# Changing a minibinder against a PemK-like protein

The target is a PemK-like protein from Parabacteroides.

Target sequence: MKVHQRDIIEVNYLFPDGTTKPHMAIVVSNDELQETEDFFYIAMISSKNYNPQYTYPLDNEMLTKPLSKKSYVICQLIGGYTERDVVKICSRIKSPAFQEVIEKIKQTIF

Starting binder sequence: SREERRERLRESGRRAFEKRYGEDALPIFDRLWRLFERAEESGVKPGELFHAVRDIPDPKLRAFAHSALSNNALAALR

Predicted starting complex, target first:
């Protein structure tokens, strides 16, 4: 299943202990990367605000479809995934909020 | 240069791997690094590598390989 930038997905997330579980994430890479390299980057989404300094809170008004829980983009947890890892597409963040997510990621990692 | 930057990344990753998994695991890191280099040179798309690392039997090595691949791909895009 192809995904697009700003999609909020459920992905088979690979955790630091090597286990995989379905987990919410947001697609942050541009669509051309997926077309040319067959992978895309996500940032983890969690209902836990583990470290507020590095998170971006999601409000339902920012989304095309509401999430069931108050959720946060965990801006330091960026990783590469493929179409095979996608369980489903759940929602999409609207463009203005997405620009803020990208800025937060830049400030956190770069 | 690109080669100098890649060598710095390899050395840094190698030290981090040793610190986490011990000196006896270093041959595994060296094999993974060569695999990534060979794939890049032969034009194998990174998506194939992301898929393949999920089949690594050892869970700690699997997680390290995934992290290394994610970071290496970011560096290549600079």
């Amino acid at each position: 299943m192809k995904v697009h930038q700003r999609d909020i997905i459920e992905v088979n997330y690979l955790f630091p202990d090597g286990t995989t579980k379905p987990h919410m994430a947001i697609v942050v890479s541009n669509d051309e990367l997926q077309e040319t390299e067959d992978f895309f980057y996500i940032a983890m989404i969690s209902s836990k605000n583990y470290n507020p300094q590095y998170t971006y809170p999601l409000d339902n008004e920012m989304l095309t479809k509401p999430l069931s829980k108050k959720s946060y983009v965990i801006c330091q947890l960026i990783g590469g995934y493929t179409e095979r890892d996608v369980v489903k597409i759940c929602s999409r963040i609207k463009s203005p909020a997405f620009q803020e997510v990208i800025e937060k990621i830049k400030q956190t990692i770069f | 240069s690109r080669e100098e930057r890649r060598e710095r990344l390899r050395e840094s990753g190698r030290r981090a791997f040793e610190k986490r998994y011990g000196e006896d695991a270093l041959p595994i890191f060296d094999r993974l690094w060569r695999l990534f280099e060979r794939a890049e040179e032969s034009g194998v798309k990174p998506g194939e590598l992301f898929h393949a690392v999920r089949d690594i039997p050892d869970p700690k090595l699997r997680a390290f390989a995934h992290s290394a691949l994610s970071n290496n791909a970011l560096a290549a895009l600079r």

All structures and binding effects described here are computed estimates that experiments would have to confirm.

## Design 1: His51Arg

His51, in the binder's helix 3, rests against the target's Arg84 and hydrogen-bonds to it. What happens when it becomes arginine?

The change is favored by the calculation, and this design replaces the starting binder as the incumbent, the best so far. Arg51 lies against the target's Thr82 and Arg84, with a backbone hydrogen bond to the latter, while the binder's Asp55 gains a salt bridge to Arg84. The longer side chain probably helps by covering more of this surface.

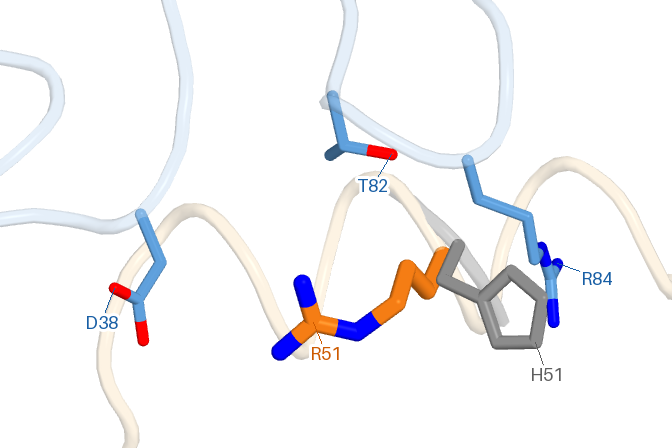
His51Arg beside the target's Asp38, Thr82 and Arg84, with the old side chain in gray, the new one in orange and target residues in blue. Dashes in these pictures mark polar contacts in a single prediction; the text follows the consensus of the predictions, so the two can differ.

## Design 2: Arg20Asn+Arg51Lys+Leu74Tyr

In the binder, Arg20 of helix 1 has no lasting target contact. Arg51 covers the target's Thr82 and Arg84, and Leu74 of helix 4 touches its Tyr41 and Ile78, with a backbone hydrogen bond to Tyr41. How does replacing all three compare?

The calculation has no real preference, so the incumbent stays. Asn20 makes no steady contact, Lys51 keeps the packing without the hydrogen bond, and Tyr74 only grazes the target's Glu37. The binder's Asp55 also loses its salt bridge. These interactions may be dispensable, although opposing effects could be canceling.

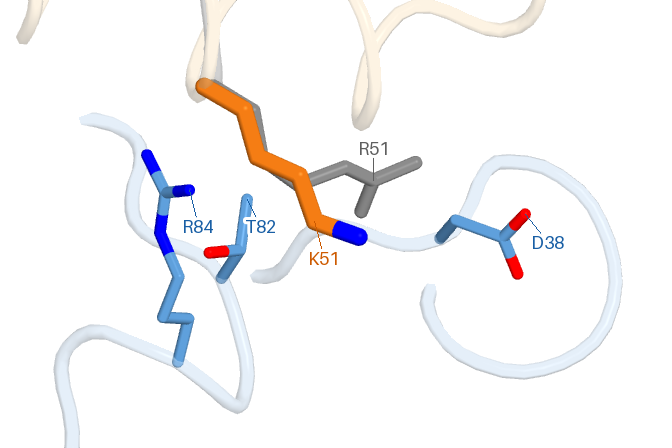
Arg51Lys with the target's Asp38, Thr82 and Arg84.

## Design 3: Ser12Arg

Ser12, in the binder's helix 1, makes no steady contact with the target. Does an arginine here matter?

This design is neither favored nor disfavored by the calculation, and it is not carried forward. Arg12 finds no partner either, which probably explains the lack of effect.

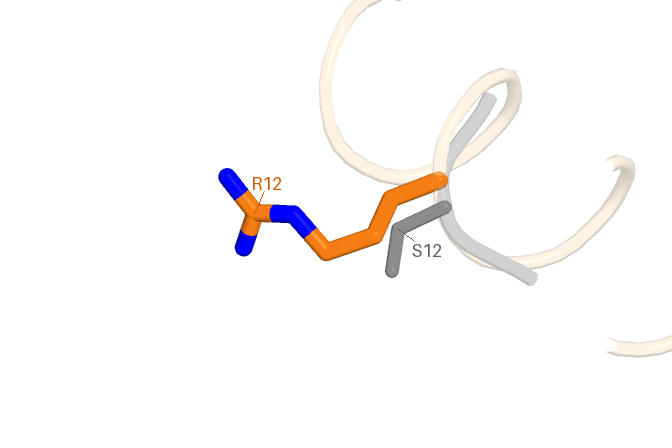
Ser12Arg, with the old binder laid onto the new pose and no target residue near enough to draw.

## Design 4: Phe50Lys

The binder's Phe50, in helix 3, sits against the target's Phe39 and Gly80. How does lysine fare in its place?

Lysine is strongly disfavored by the calculation, which can no longer place the binder with confidence. An aromatic neighbor and a glycine offer a surface suited to a flat, nonpolar ring. Burying a charge there is probably costly.

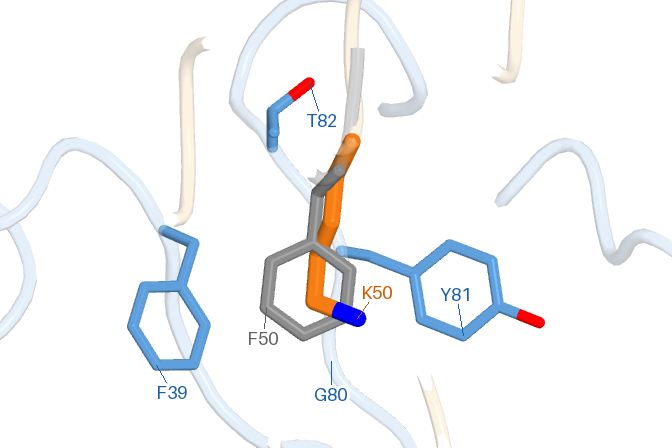
Phe50Lys with the target's Phe39, Gly80, Tyr81 and Thr82.

## Design 5: Lys45Asn+Arg51Glu+Arg78Val

The binder's loop residue Lys45 brushes the target's Thr36, Glu37 and Asp38. Arg51 lies on the target's Thr82 and Arg84, and the binder's last residue, Arg78, meets the target's Phe110. What follows from changing them together?

The combination is heavily disfavored, and no reliable binding arrangement emerges. It removes three positive charges and adds a negative one near the target's acidic Asp38. Repulsion is a plausible cause, but no single change can be blamed.

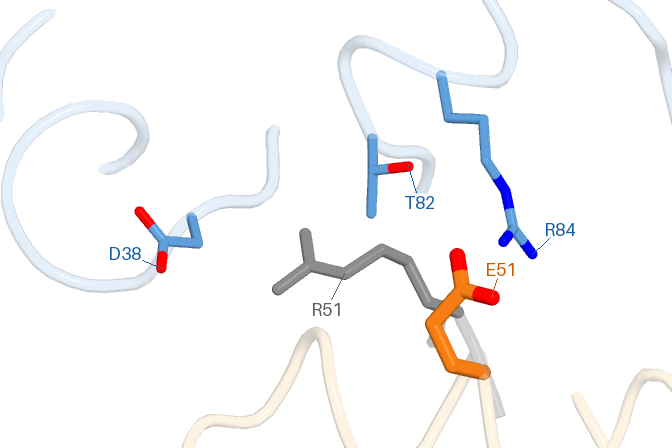
Arg51Glu with the target's Asp38, Thr82 and Arg84, the variant laid onto the earlier design's pose.

## Design 6: Gly47Asn+Arg51Glu+Ser70Asn

Gly47, in the binder's helix 3, forms a backbone-to-backbone hydrogen bond with the target's Glu37, and Arg51 touches the target's Thr82 and Arg84. Ser70, in helix 4, lies on the target's Gly79 and hydrogen-bonds with its Tyr41 and the backbone of its Gly80. What does the calculation make of this trio of changes?

It disfavors them by a wide margin and leaves the binder's position uncertain. Either asparagine could crowd a spot where the chains approach closely. Glu51 is shared with the previous design, which makes it suspect without isolating its effect.

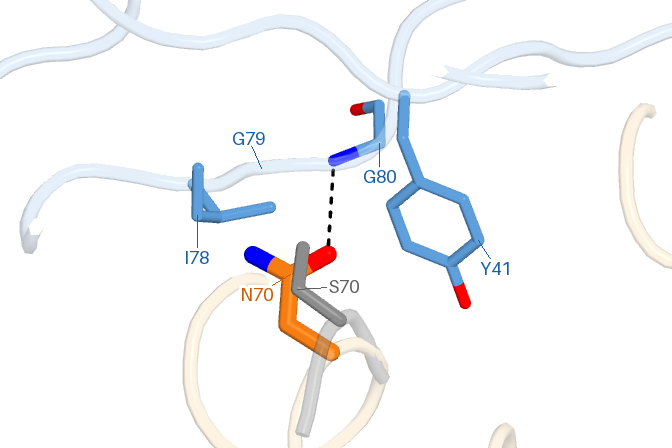
Ser70Asn with the target's Tyr41, Ile78, Gly79 and Gly80.

## Design 7: Phe50Met

How does methionine compare with the binder's Phe50 against the target's Phe39 and Gly80?

Methionine is disfavored by the calculation, though less severely than lysine. Met50 still touches both target residues. Together, the two results suggest that nonpolar character preserves the contact, while a broad, rigid ring fills the space better than a flexible chain.

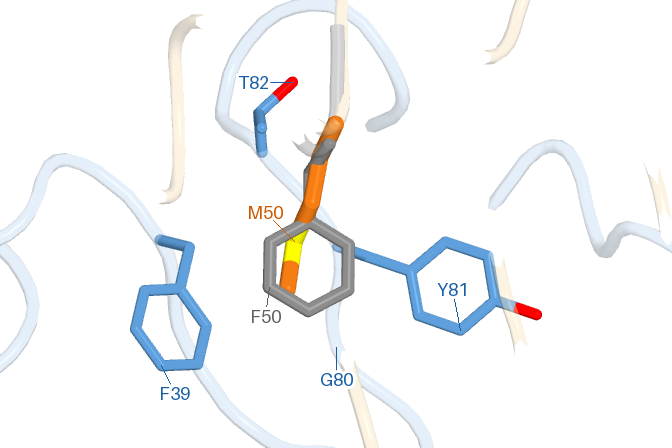
Phe50Met with the target's Phe39, Gly80, Tyr81 and Thr82.

## Design 8: Gly47His

The binder's Gly47 bonds through its backbone to the backbone of the target's Glu37. What is the effect of histidine here?

The calculation strongly disfavors it and finds no trustworthy placement for the binder. Glycine lets two backbones come very close, and a ring probably forces them apart. Crowding would also fit the result for the design containing Asn47.

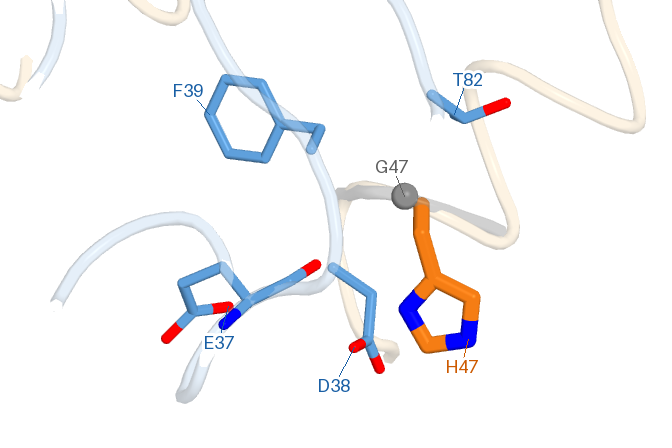
Gly47His with the target's Glu37, Asp38, Phe39 and Thr82.

## Design 9: Leu74Val

The binder's Leu74 touches the target's Tyr41 and Ile78 and makes a backbone hydrogen bond to Tyr41. Does shortening it to valine make a difference?

The two designs come out about level, and the incumbent remains. Val74 keeps both interactions with Tyr41 but no longer reaches Ile78, so that contact seems to contribute little.

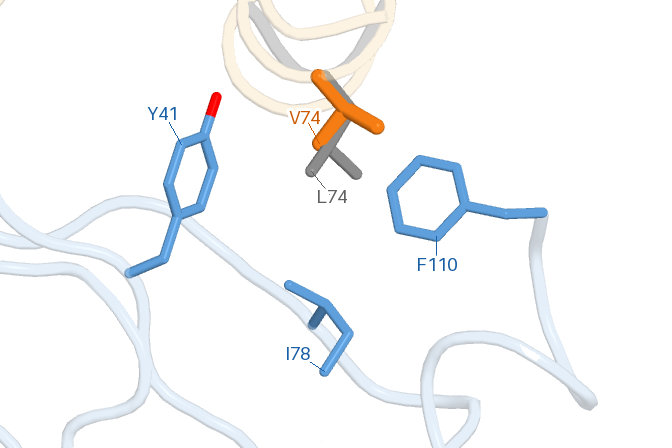
Leu74Val with the target's Tyr41, Ile78 and Phe110.

## Design 10: Leu74Asp

What if the binder's Leu74, on the target's Tyr41 and Ile78, becomes a negatively charged aspartate?

Aspartate is neither favored nor disfavored, and leucine is kept. Asp74 has no lasting target contact, and the binder's Asp55 loses its salt bridge to the target's Arg84. With valine and the tyrosine-containing design also level, position 74 looks like a tolerant edge of the interface. The salt bridge again appears optional.

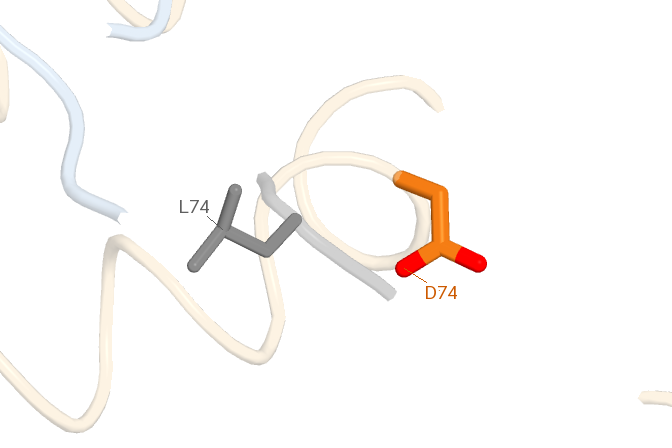
Leu74Asp, with the old binder laid onto the new pose and no target residue within drawing range.

## Design 11: Arg20Ala+Ser70Thr+Ala76Arg

Neither Arg20 in the binder's helix 1 nor Ala76 in helix 4 holds a target contact. Ser70 sits on the target's Gly79, hydrogen-bonding with its Tyr41 and Gly80. How do these changes perform together?

They are strongly favored by the calculation, and all three pass into the new incumbent. Thr70 keeps serine's interactions, Arg76 lightly touches the target's Glu37, and Ala20 has no steady contact. Helix 1 now joins the interface: the binder's Leu9 meets the target's Phe110, and its Tyr21 rests on the target's Pro16 and hydrogen-bonds to that residue's backbone.

Threonine's extra methyl group may tighten the fit, alanine may let helix 1 settle differently, and arginine may suit the acidic Glu37. Their individual contributions cannot be separated.

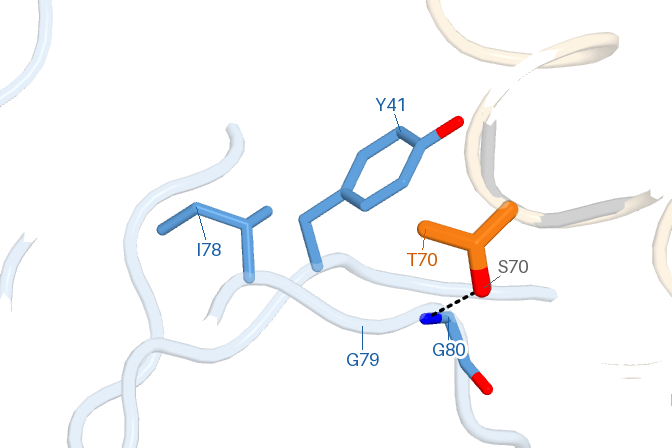
Ser70Thr with the target's Tyr41, Ile78, Gly79 and Gly80.

## Design 12: Glu23Lys

Glu23, in the binder's helix 2, has no stable contact with the target. What does reversing its charge do?

The reversal is disfavored by the calculation. Lys23 has no steady target partner either, so the contacts do not explain the result. An effect on the binder's own charge balance or fold is possible.

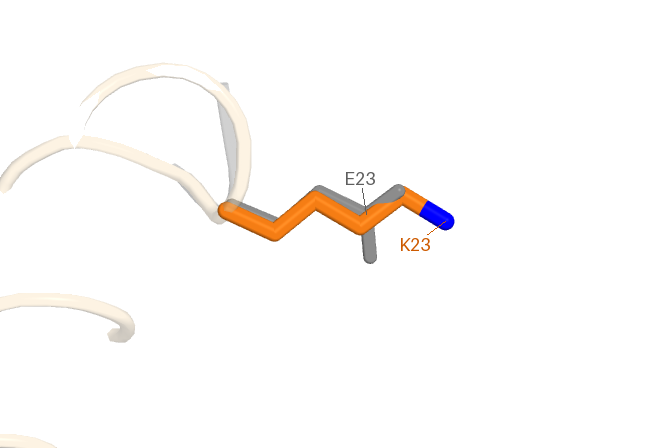
Glu23Lys, with no target residue close enough to draw.

## Design 13: Ser12Arg

The binder's Ser12 still has no steady target contact. How does arginine fare in the current incumbent?

This time it is sharply disfavored. Arg12 holds no contact itself, but the binder's Leu9 and Tyr21 lose theirs. New contacts from the binder's Lys45, Ala73 and Arg78 to the target's Glu37, Tyr41 and Phe110, respectively, do not compensate. Now that helix 1 reaches the target, a bulky residue may disturb its seating. A change that is neutral in one design can be costly in another.

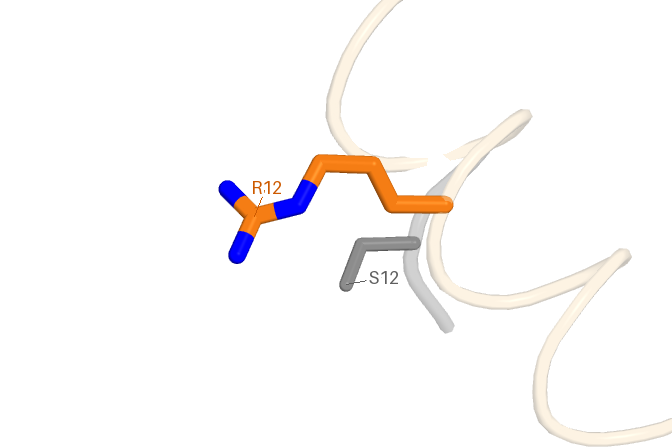
Ser12Arg, with the old binder laid onto the new pose and no target residue sufficiently close to draw.

## Design 14: Arg54Met

Arg54, in the binder's helix 3, lies along the target's Leu14, hydrogen-bonds to the backbone of its Asn12 and forms a salt bridge with its Asp85. What comes of substituting methionine?

The calculation disfavors the design by a large margin. Met54 keeps only the Leu14 contact. The binder's Leu9 and Tyr21 also disengage, while its Lys45 and Ala73 gain contacts. Methionine can mimic arginine's nonpolar stem, so the missing charged, hydrogen-bonding tip is the likely cause.

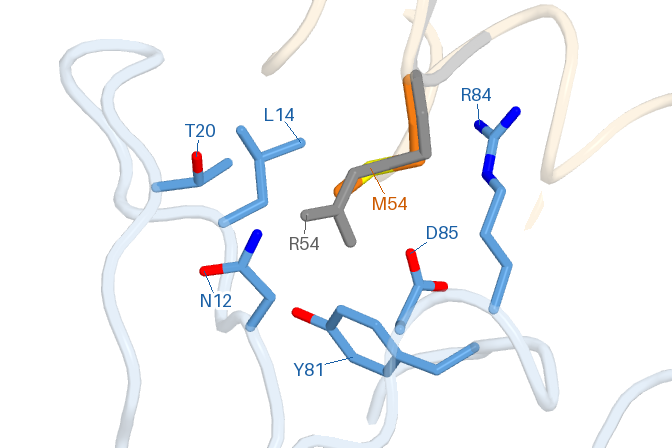
Arg54Met with the target's Asn12, Leu14, Thr20, Tyr81, Arg84 and Asp85.

## Design 15: Ala73Tyr

The binder's Ala73, in helix 4, sits against the target's Phe39. How does tyrosine do beside this aromatic neighbor?

Tyrosine is strongly disfavored by the calculation. It makes only glancing contact with the target's Phe39 and Tyr41. The binder's Leu74 picks up the target's Ile78, but the helix 1 contacts disappear. The ring is probably too large for the space and shifts the binder.

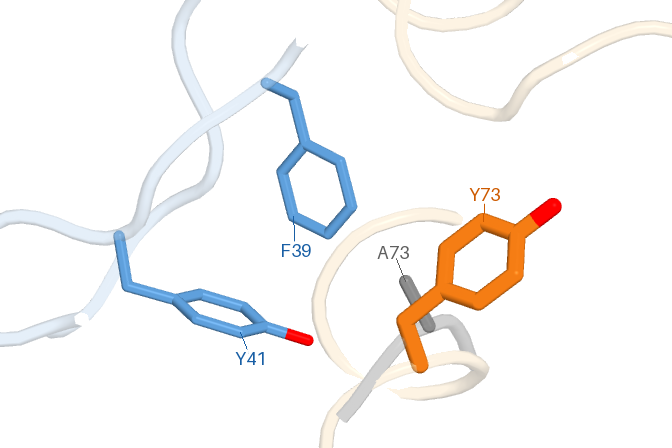
Ala73Tyr with the target's Phe39 and Tyr41.

## Design 16: Ser12Arg+Arg34Glu+Arg54Met

The binder's Ser12 and, in helix 2, Arg34 make no steady target contacts, whereas Arg54 engages the target's Asn12, Leu14 and Asp85. What is the result of changing all three?

The calculation comes down heavily against this design. Arg12 and Glu34 have no lasting target partners, and Met54 touches only Leu14. The binder's Tyr21 and Thr70 lose their hydrogen bonds to the target's Pro16 and Tyr41. Its Ala73 trades the target's Phe39 for a bond to Tyr41, and its Leu74 gains the target's Ile78. Ser12Arg and Arg54Met were each strongly disfavored alone in this incumbent, so the effect of Arg34Glu remains unknown.

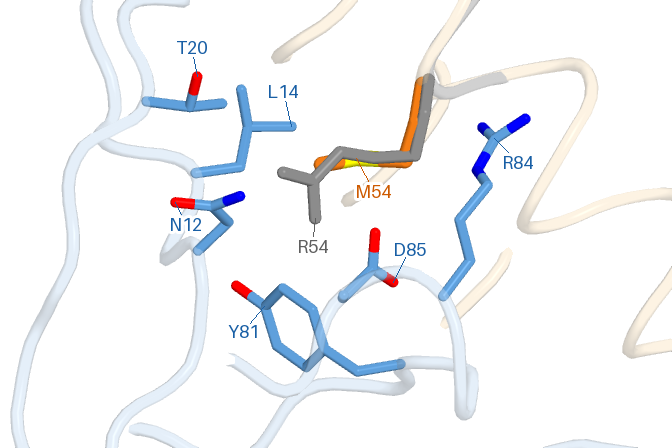
Arg54Met with the target's Asn12, Leu14, Thr20, Tyr81, Arg84 and Asp85.

## The best design

Design 11 is the best overall, carrying Arg20Ala+His51Arg+Ser70Thr+Ala76Arg. It is strongly favored over the starting binder, and its interface is predicted with confidence. In this model, the binder's Arg51 also forms a salt bridge with the target's Asp38.

Final binder sequence: SREERRERLRESGRRAFEKAYGEDALPIFDRLWRLFERAEESGVKPGELFRAVRDIPDPKLRAFAHSALTNNALARLR

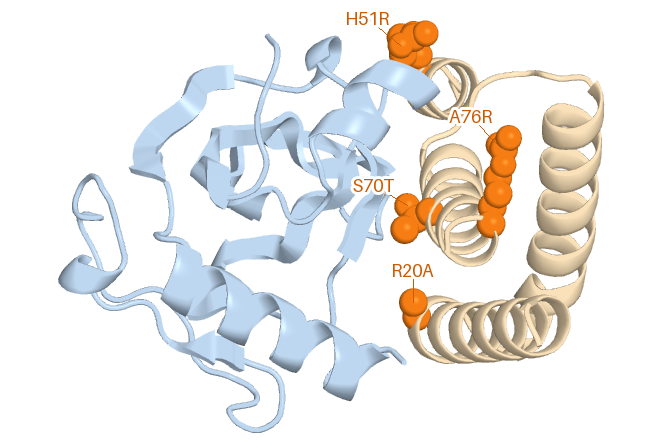
The whole final complex, with the target in pale blue, the binder in pale orange and side chains that differ from the start as orange spheres.

## What this target wants from a binder

The predictions favor an interface built on the binder's helices 3 and 4. In helix 3, they favor glycine at 47 beside the target's Glu37, an aromatic ring at 50 on its Phe39 and Gly80, and arginine at 54 reaching its Asn12 and Asp85. Position 51 appears to suit a long, positive side chain near the target's Asp38, Thr82 and Arg84.

In helix 4, the best design has a small hydroxyl-bearing residue at 70 against the target's Gly79 and Gly80, and alanine at 73 against its Phe39. Position 74 appears tolerant. The binder's Arg62, Ala63 and His66 cover the target's Leu14, Pro16 and Tyr81, though their importance is untested. Contacts from the binder's Leu9 and Tyr21 accompany the best result and are at least partly lost in several strongly disfavored designs.

The predictions argue against bulk at binder positions 47 and 73, lysine or methionine at 50, and loss of the charged tip at 54. Glutamate at 51 is suspect, though seen only in combinations. Even away from direct contacts, they favor keeping the binder's Glu23 and, once helix 1 meets the target, its Ser12.